The target is a PAS domain-containing protein from Stappiaceae, possibly just one domain of it: MSNNTFVEPLPLSNVESGLAGERAQFLLNTWKDNSGVMIRDSRMTKLSPWLLLTLPSAEPGDVPKITFAGNQTTFRRFFPHALDSEAQKPATSFLPSVYRKGVADAYQTAIRGEPWLDIQRTGNRLGAGVPDMTLQRLLVRFETRSGIVRIFCLMELLEIHEQRDLSDHTRHPHYCPQKPDWHPAYQAMVPPMSERCARIG

The starting binder is a nanobody of 117 residues: QVQLQESGGGLVQPGGSLRLSCAASGSLSNFLLIGWYRQAPGKQREPVAISISEDNINYAEPVKGRFTISRDNAQNKVYLQMNSLKPEDTAVYYCWLIGRRPIRQSWGQGTQVTVSS

Computed backbone of the complex, before any changes:
């Protein structure tokens, strides 16, 4: 029963060429240019609203623990309180096990240091109230000079299949995090307060 | 298993035009992504155009404004209109699809496009 019918790997050349989007191209190029070492770069800070970061370890068949999710991520859109300190359960528990099992293998590849690109059609696997979506996922592994490793997940929402979304507001919400929930070694990902509440469009 | 067959390649002068066609053995409504790749001699295969939906189409920078992807659902065909062709467009062009169930890539056999004077 390990047949994964909703996730398909894609060629990384889609990212290199820009066809997987400008955010993905920047992320992968930054990874390549720095050999996977996280460096101080204001452009990485400006990308952080769209990034989800995880620990670099997970049980086989499961996803790693989420340590940060930017305000523009699909995760925050559909699970907005999963990382609140008052949530009383791990953020990954908001993802149904059928979804976690299906997306888990790519994290093992990323943990080994190989960038990974895929496309997903979620169906009903994210639970009641979450629409069927087509998602693109780029995973890359970064390490700080002090040895702190995180897996960077850039998830692009390509299409919502069961929702008529006639408002552009749901695609470009304000980035305004009130309580940061990231490891201090990744402080460079946090934009200055003056930029946190700007509309991102 | 979906079978893809390209046609419409050939020899053309710089500045000329060609229209590539891709015939699919299944209905195009059963596919998530539709696209074209190309492979020049001695180079890796690269994407040219990817249609995520009728309103969401991404083109590689070297072909923006010159190439147009389109589809005909009634005939189960995908097209690539190539205008203002340049010698660097010389390559084998491949039709590419991502199916719905299972989510799986399918590739055509390729059609040669040669742009030379």

The site combines the target's N-terminal stretch, from about F6 to L19, with strand residues such as I119, R121 and L158. The nanobody meets it with all three CDR loops and the framework residues Y37 and P47. Positions are numbered sequentially along each chain, without an antibody numbering scheme. Nothing here is measured in a lab: the structures are predicted, and each effect is judged from a model's rating of the interface. The current lead, on which each trial builds, is at first the starting nanobody.

## Trial 1: Q105F

Q105, in the binder's CDR3, hydrogen bonds through its backbone to the target's E8 and also bonds to the backbone of the target's P9. Does Q105F weaken or strengthen the association?

It is predicted to weaken it greatly, and the mutation is dropped. The model can no longer place the nanobody with confidence, so there are no new contacts to read. Phenylalanine is bulky and its side chain cannot replace glutamine's hydrogen bonds, which probably makes it a poor neighbour for this exposed target backbone.

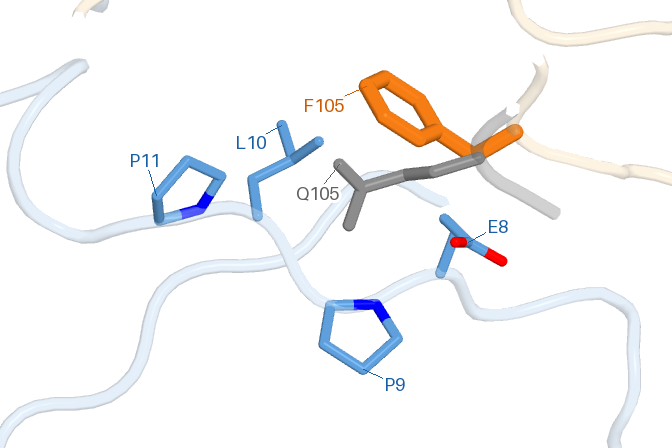
Q105F beside target residues E8, P9, L10 and P11, with the old side chain in gray, the new one in orange and the target in blue. The close-ups each come from a single predicted structure, whose polar contacts are dashed; only those that persist from model to model count as bonds in the text.

## Trial 2: I98T

The binder's I98, also in CDR3, rests against the target's L10. Is it true that I98T would leave binding unaffected?

No, predicted binding drops, and the current lead stands. Here too the complex has no reliable modelled arrangement. Threonine keeps isoleucine's branched shape but is smaller and carries a hydroxyl, so a reasonable inference is that this hydrophobic spot needs a fully nonpolar partner.

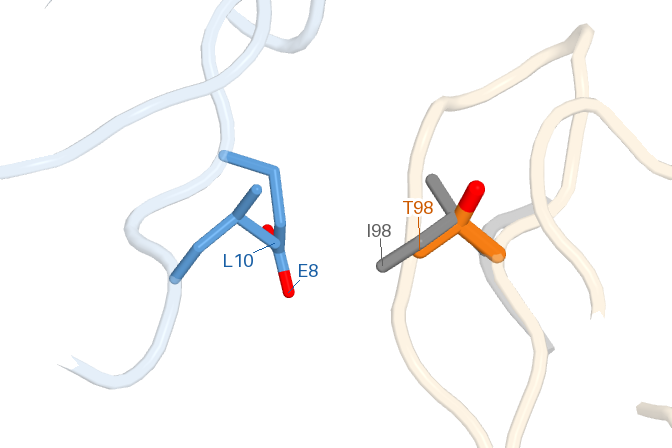
I98T with target residues E8 and L10.

## Trial 3: L33I and G99R

L33 in CDR1 lies against the target's I119, while G99 in CDR3 has no lasting contact with the target. What would you predict for complex formation with L33I and G99R together?

Complex formation is predicted to be favoured, and this variant becomes the current lead. I33 still meets I119, and R99 finds no regular partner. Nearby, the binder's I103 gains I119 and Q105 adds a hydrogen bond to E8. However, I98 leaves L10, I103 leaves E8, and N58 loses a hydrogen bond to the backbone of the target's L19. Replacing a flexible glycine might help set the shape of CDR3, but neither mutation can be credited alone.

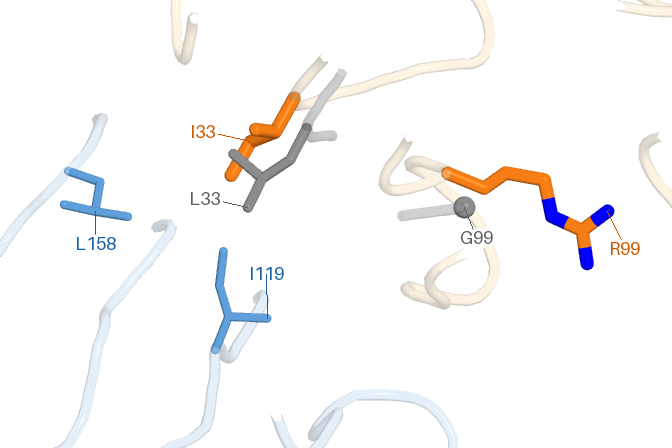
L33I and G99R with target residues I119 and L158.

## Trial 4: N58R

In the current lead, N58 of CDR2 only grazes the target's L19. Does the N58R variant bind more weakly or more strongly?

More strongly, by the prediction, so R58 is carried forward. The arginine lies along L19, hydrogen bonds to its backbone and forms a salt bridge with the target's E156. It probably suits the spot because its long aliphatic stem can cover a leucine while its charged tip reaches polar partners.

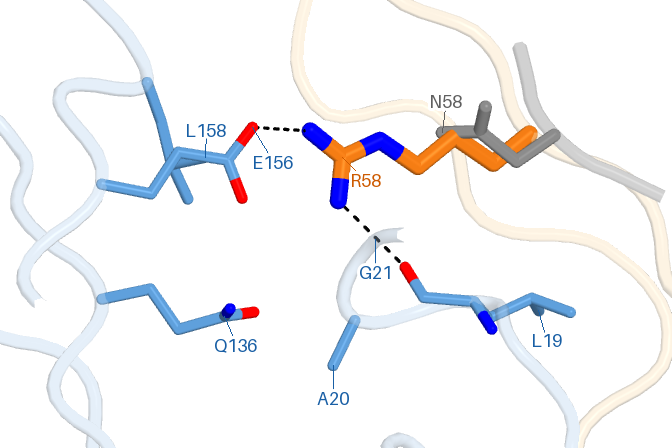
N58R with target residues L19, A20, G21 and E156.

## Trial 5: L32V

The binder's L32, in CDR1, sits against the target's T134. Would binding be indifferent to L32V?

No, computed binding rises, and V32 joins the current lead. Valine keeps the contact with T134. Elsewhere, the binder's I98 gains the target's I119 and I103 gives up Q120. The shorter side chain may let the loops settle better against the target's strands, although the contacts alone do not make the reason clear.

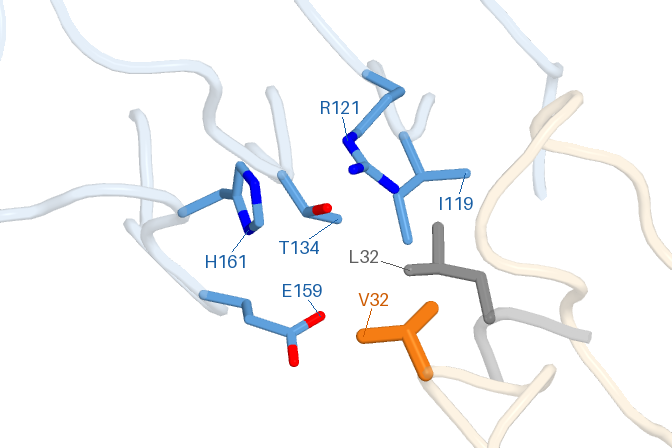
L32V with target residues I119, T134 and E159.

## Trial 6: Y59F and I98T

Y59 in CDR2 brushes the target's L19, and I98 now leans on the target's I119. How should Y59F and I98T together affect complex formation?

It is predicted to be strongly disfavoured, and neither mutation is kept. F59 lightly touches S17 and L19, T98 still reaches I119, and the binder's I33 and W96 gain contacts with I119 and L10 respectively. These contacts do not explain the drop. I98T is a suspect because it fared poorly alone in trial 2, but losing the tyrosine hydroxyl may also matter.

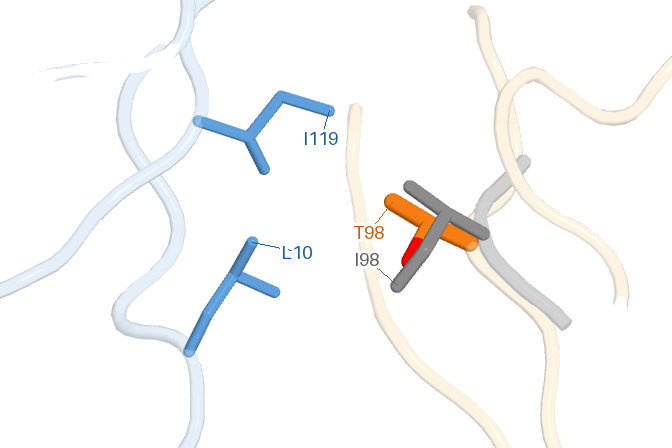
I98T with target residues L10 and I119.

## Trial 7: R58N and R99D

The binder's R58 engages the side chain and backbone of L19 and pairs with E156, whereas R99 has no consistent target partner. Do R58N and R99D together loosen or tighten the association?

The model has them loosening it sharply, so both arginines stay. N58 still touches L19 but has neither the hydrogen bond nor the salt bridge, and D99 makes no stable contact. Among other shifts, the binder's I98 leaves I119 and its R100 comes close to the like-charged R121 of the target. Undoing the gain of trial 4 probably accounts for part of the loss. The share due to reversing the charge at 99 is unknown.

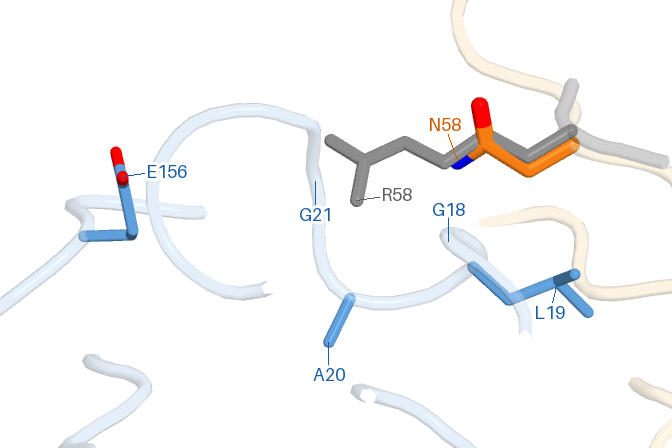
R58N with target residues L19, A20, G21 and E156.

## Trial 8: I103L

I103 in CDR3 nestles among the target's F6, V7, I119 and R121. Is it true that a swap as conservative as I103L would make no difference to binding?

No, binding is expected to fall, and I103 is retained. Leucine keeps those neighbours, adds E8 and Q120, and makes a backbone-to-backbone hydrogen bond with T5. But the binder's R100 loses its backbone hydrogen bond to R121 and its salt bridge with the target's E159, ending up near R121's positive charge. Moving the side chain's branch point seems to shift the loop, so that local gains come at a neighbour's expense.

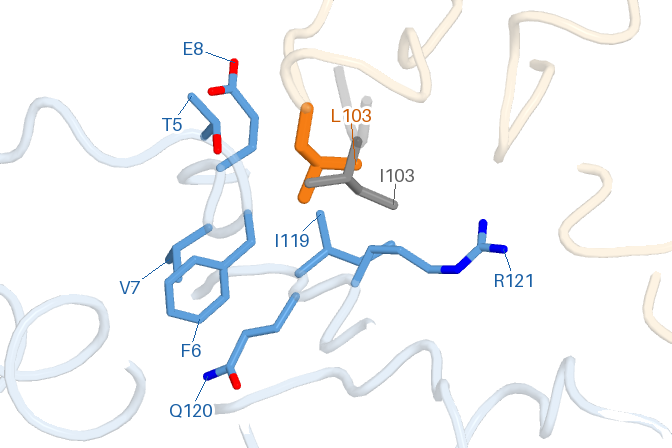
I103L with target residues T5, F6, V7, E8, I119 and R121.

## Trial 9: R58L

R58 offers the target a nonpolar contact with L19, a hydrogen bond to that residue's backbone and a salt bridge to E156. What outcome would you expect for the complex with R58L?

Its formation is predicted to be less favourable, leaving the current lead unchanged. Leucine preserves only the nonpolar contact with L19. Since this mutation comes alone, it suggests that covering L19 is not enough and that arginine's polar tip supplies much of its advantage.

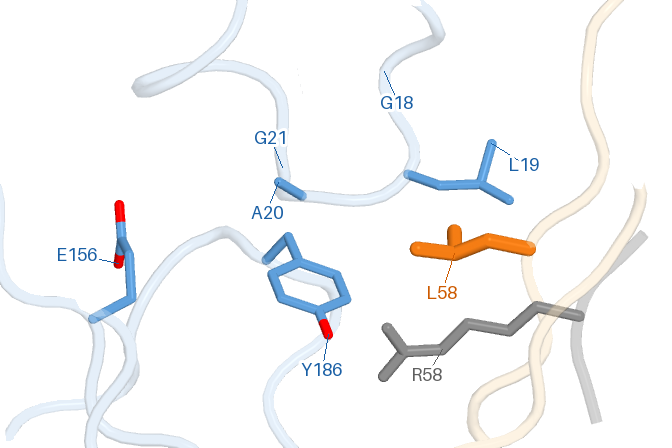
R58L with target residues L19, A20, G21 and E156.

## Trial 10: R58H and R104H

Both of these binder arginines pair with target glutamates: R58 with E156, alongside its hold on L19, and R104 in CDR3 with E8. Does the variant with R58H and R104H associate more weakly or more strongly?

Far more weakly, according to the prediction, and it is set aside. The model finds no trustworthy way to dock it. Histidine is shorter than arginine and mostly uncharged at neutral pH, so it is likely a poor substitute in either salt bridge, though the damage cannot be divided between the positions.

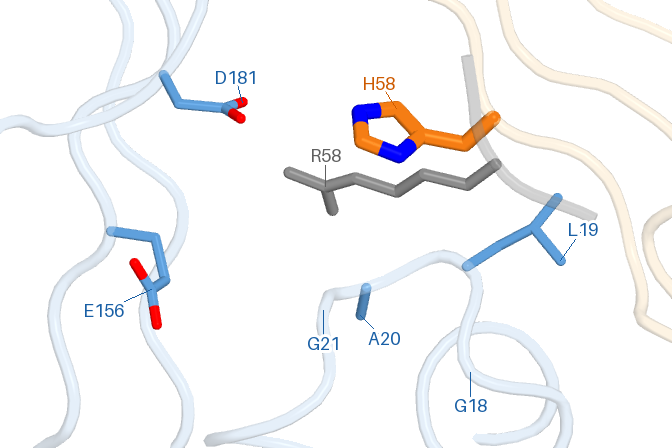
R58H with target residues L19, A20, G21 and E156.

## Trial 11: I50M and S53F

In CDR2, I50 contacts the target's L19, and S53 just skims its L158 and E159. Would I50M with S53F leave binding as it is?

No, modelled binding declines, and both mutations are discarded. M50 stays on L19, and F53 presses more fully against L158 and E159, so the contacts show no obvious loss. An aromatic ring may be unwelcome beside a carboxylate, or flexible methionine may fit L19 less well than isoleucine. This trial cannot tell which.

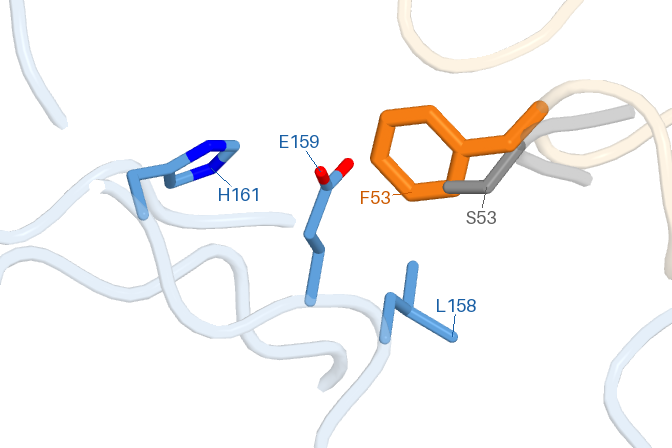
S53F with target residues L158, E159 and H161.

## Trial 12: N30D and R101E

N30 in CDR1 makes no persistent contact with the target. R101 in CDR3 forms a salt bridge with the target's D132 but also sits near its positively charged R121. What do you predict for complex formation with N30D and R101E?

It is computed to be favoured, and the current lead takes on both mutations. E101 gives up D132 and forms a salt bridge with R121, while the binder's I98 regains L10. D30 has no steady partner. Turning repulsion from R121 into attraction is the most plausible explanation, but R101E is not tested alone and N30D could contribute.

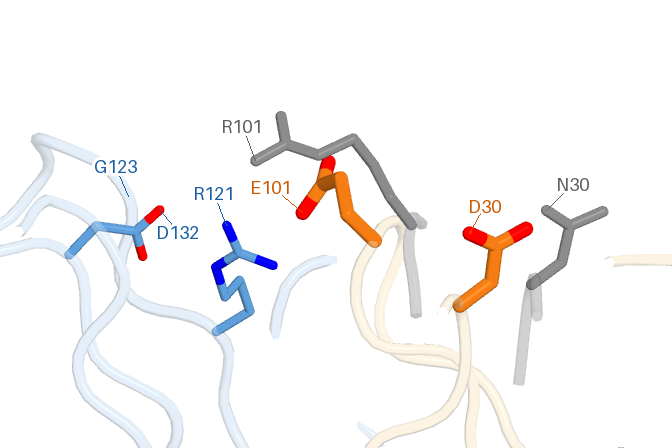
R101E and N30D with target residues R121, G123 and D132.

## Trial 13: E54A and R104S

E54 in CDR2 has no regular contact with the target, while R104 holds its salt bridge to E8. Do E54A and R104S weaken or strengthen the association?

They are predicted to weaken it, and the current lead stays. A54 likewise has no partner, and S104 scarcely reaches E8. The binder's V32 also shifts from the target's E159 to T134, and S53 loses its contact and hydrogen bond with E159. The broken salt bridge is a likely cause, in keeping with trial 10, though removing E54 might be what disturbs the adjacent S53.

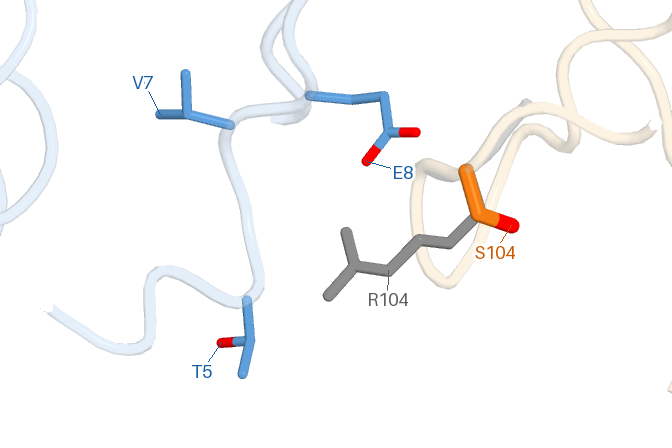
R104S with target residues T5, V7 and E8.

## Trial 14: V32I

The binder's V32 now rests against the target's E159. Is it true that V32I, which adds a single carbon, would leave binding unaffected?

No, predicted binding goes down, so valine remains. I32 still touches E159, but the binder's S53 loses its contact and hydrogen bond with that glutamate. Valine has now outperformed both leucine and isoleucine, which suggests that space here is limited and that small size matters more than branching.

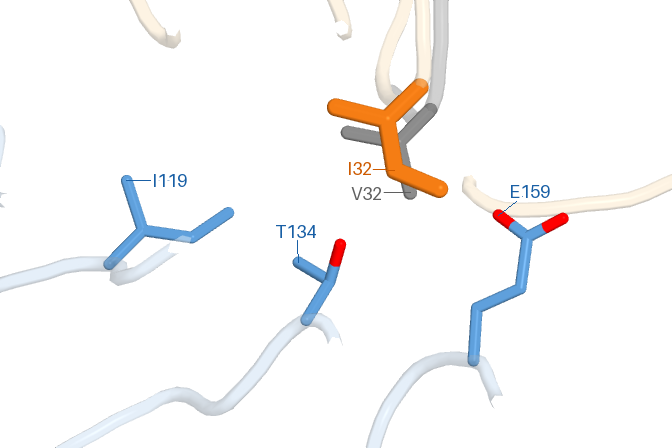
V32I with target residues I119, T134 and E159.

## Trial 15: I103L

The current lead has acquired D30 and E101 since trial 8, and its I103 contacts the target's F6, E8, I119 and R121. How would you expect I103L to affect complex formation in this setting?

It is again predicted to be disfavoured, and isoleucine stays. L103 adds V7, Q120 and the backbone hydrogen bond to T5, which the binder's P102 now touches too. Meanwhile V32 and S53 both lose E159, and R100 approaches the like charge of R121. In both settings, leucine appears to draw the loop toward the target's N-terminus at the cost of interactions with E159.

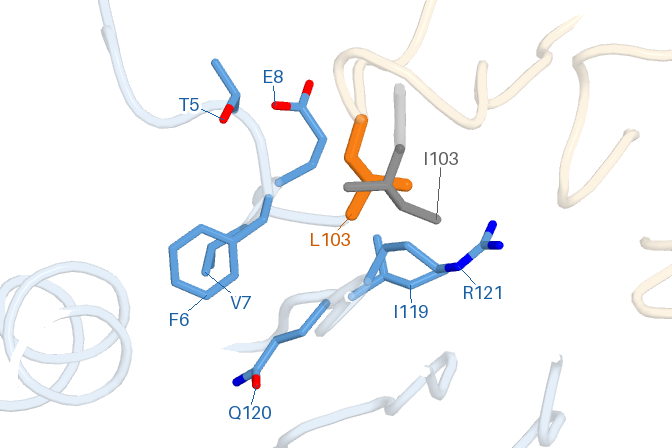
I103L in the lead carrying D30 and E101, with target residues T5, F6, E8, I119 and R121.

## The resulting design

The best design overall is the one from trial 12, carrying N30D, L32V, L33I, N58R, G99R and R101E: QVQLQESGGGLVQPGGSLRLSCAASGSLSDFVIIGWYRQAPGKQREPVAISISEDNIRYAEPVKGRFTISRDNAQNKVYLQMNSLKPEDTAVYYCWLIRREPIRQSWGQGTQVTVSS

Its modelled interface is confident, and it is predicted to bind far better than the starting nanobody.

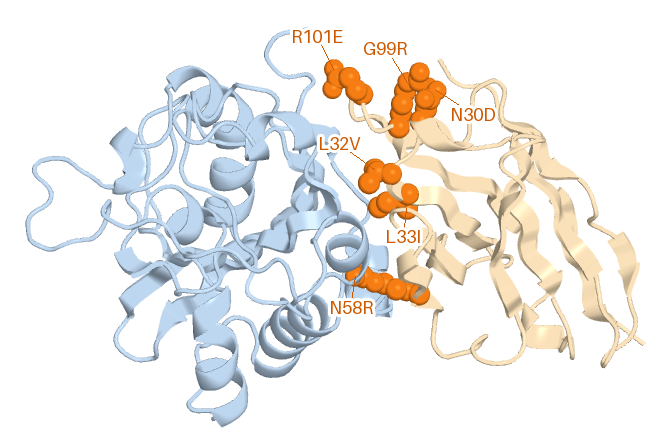
The whole final complex, with the target in pale blue, the binder in pale orange and the side chains that differ from the start as orange spheres.

## What this target wants from a binder

The predictions favor a nonpolar centre with well-matched charges around it. The binder's W96 and I98 cover the target's L10, I98 and I103 meet I119, and I103 also reaches F6. Isoleucine is preferred to threonine at 98 and to leucine at 103. The binder's P47 and I50 cover L19, I52 meets L158, and Y37 touches P11 and hydrogen bonds to N14, though of these only I50 is varied.

Among the polar positions, the clearest modelled preferences are arginine at 58, reaching both the L19 backbone and E156, and glutamine over phenylalanine at 105, beside E8 and P9. Paired mutations point less firmly to arginine at 104 for E8 and glutamate at 101 for R121. The target's E159 is held by the binder's R100, S53 and V32, with small valine the best of the residues tried at 32. D30, I33 and R99 come from favoured pairs, but their individual value is unknown.

The predictions argue against shortening or neutralising the arginines that face target glutamates, placing positive charge near R121, or adding bulk at 32 or 105. They also caution against choosing a side chain simply because it touches more of the target, since its neighbours may lose their hold.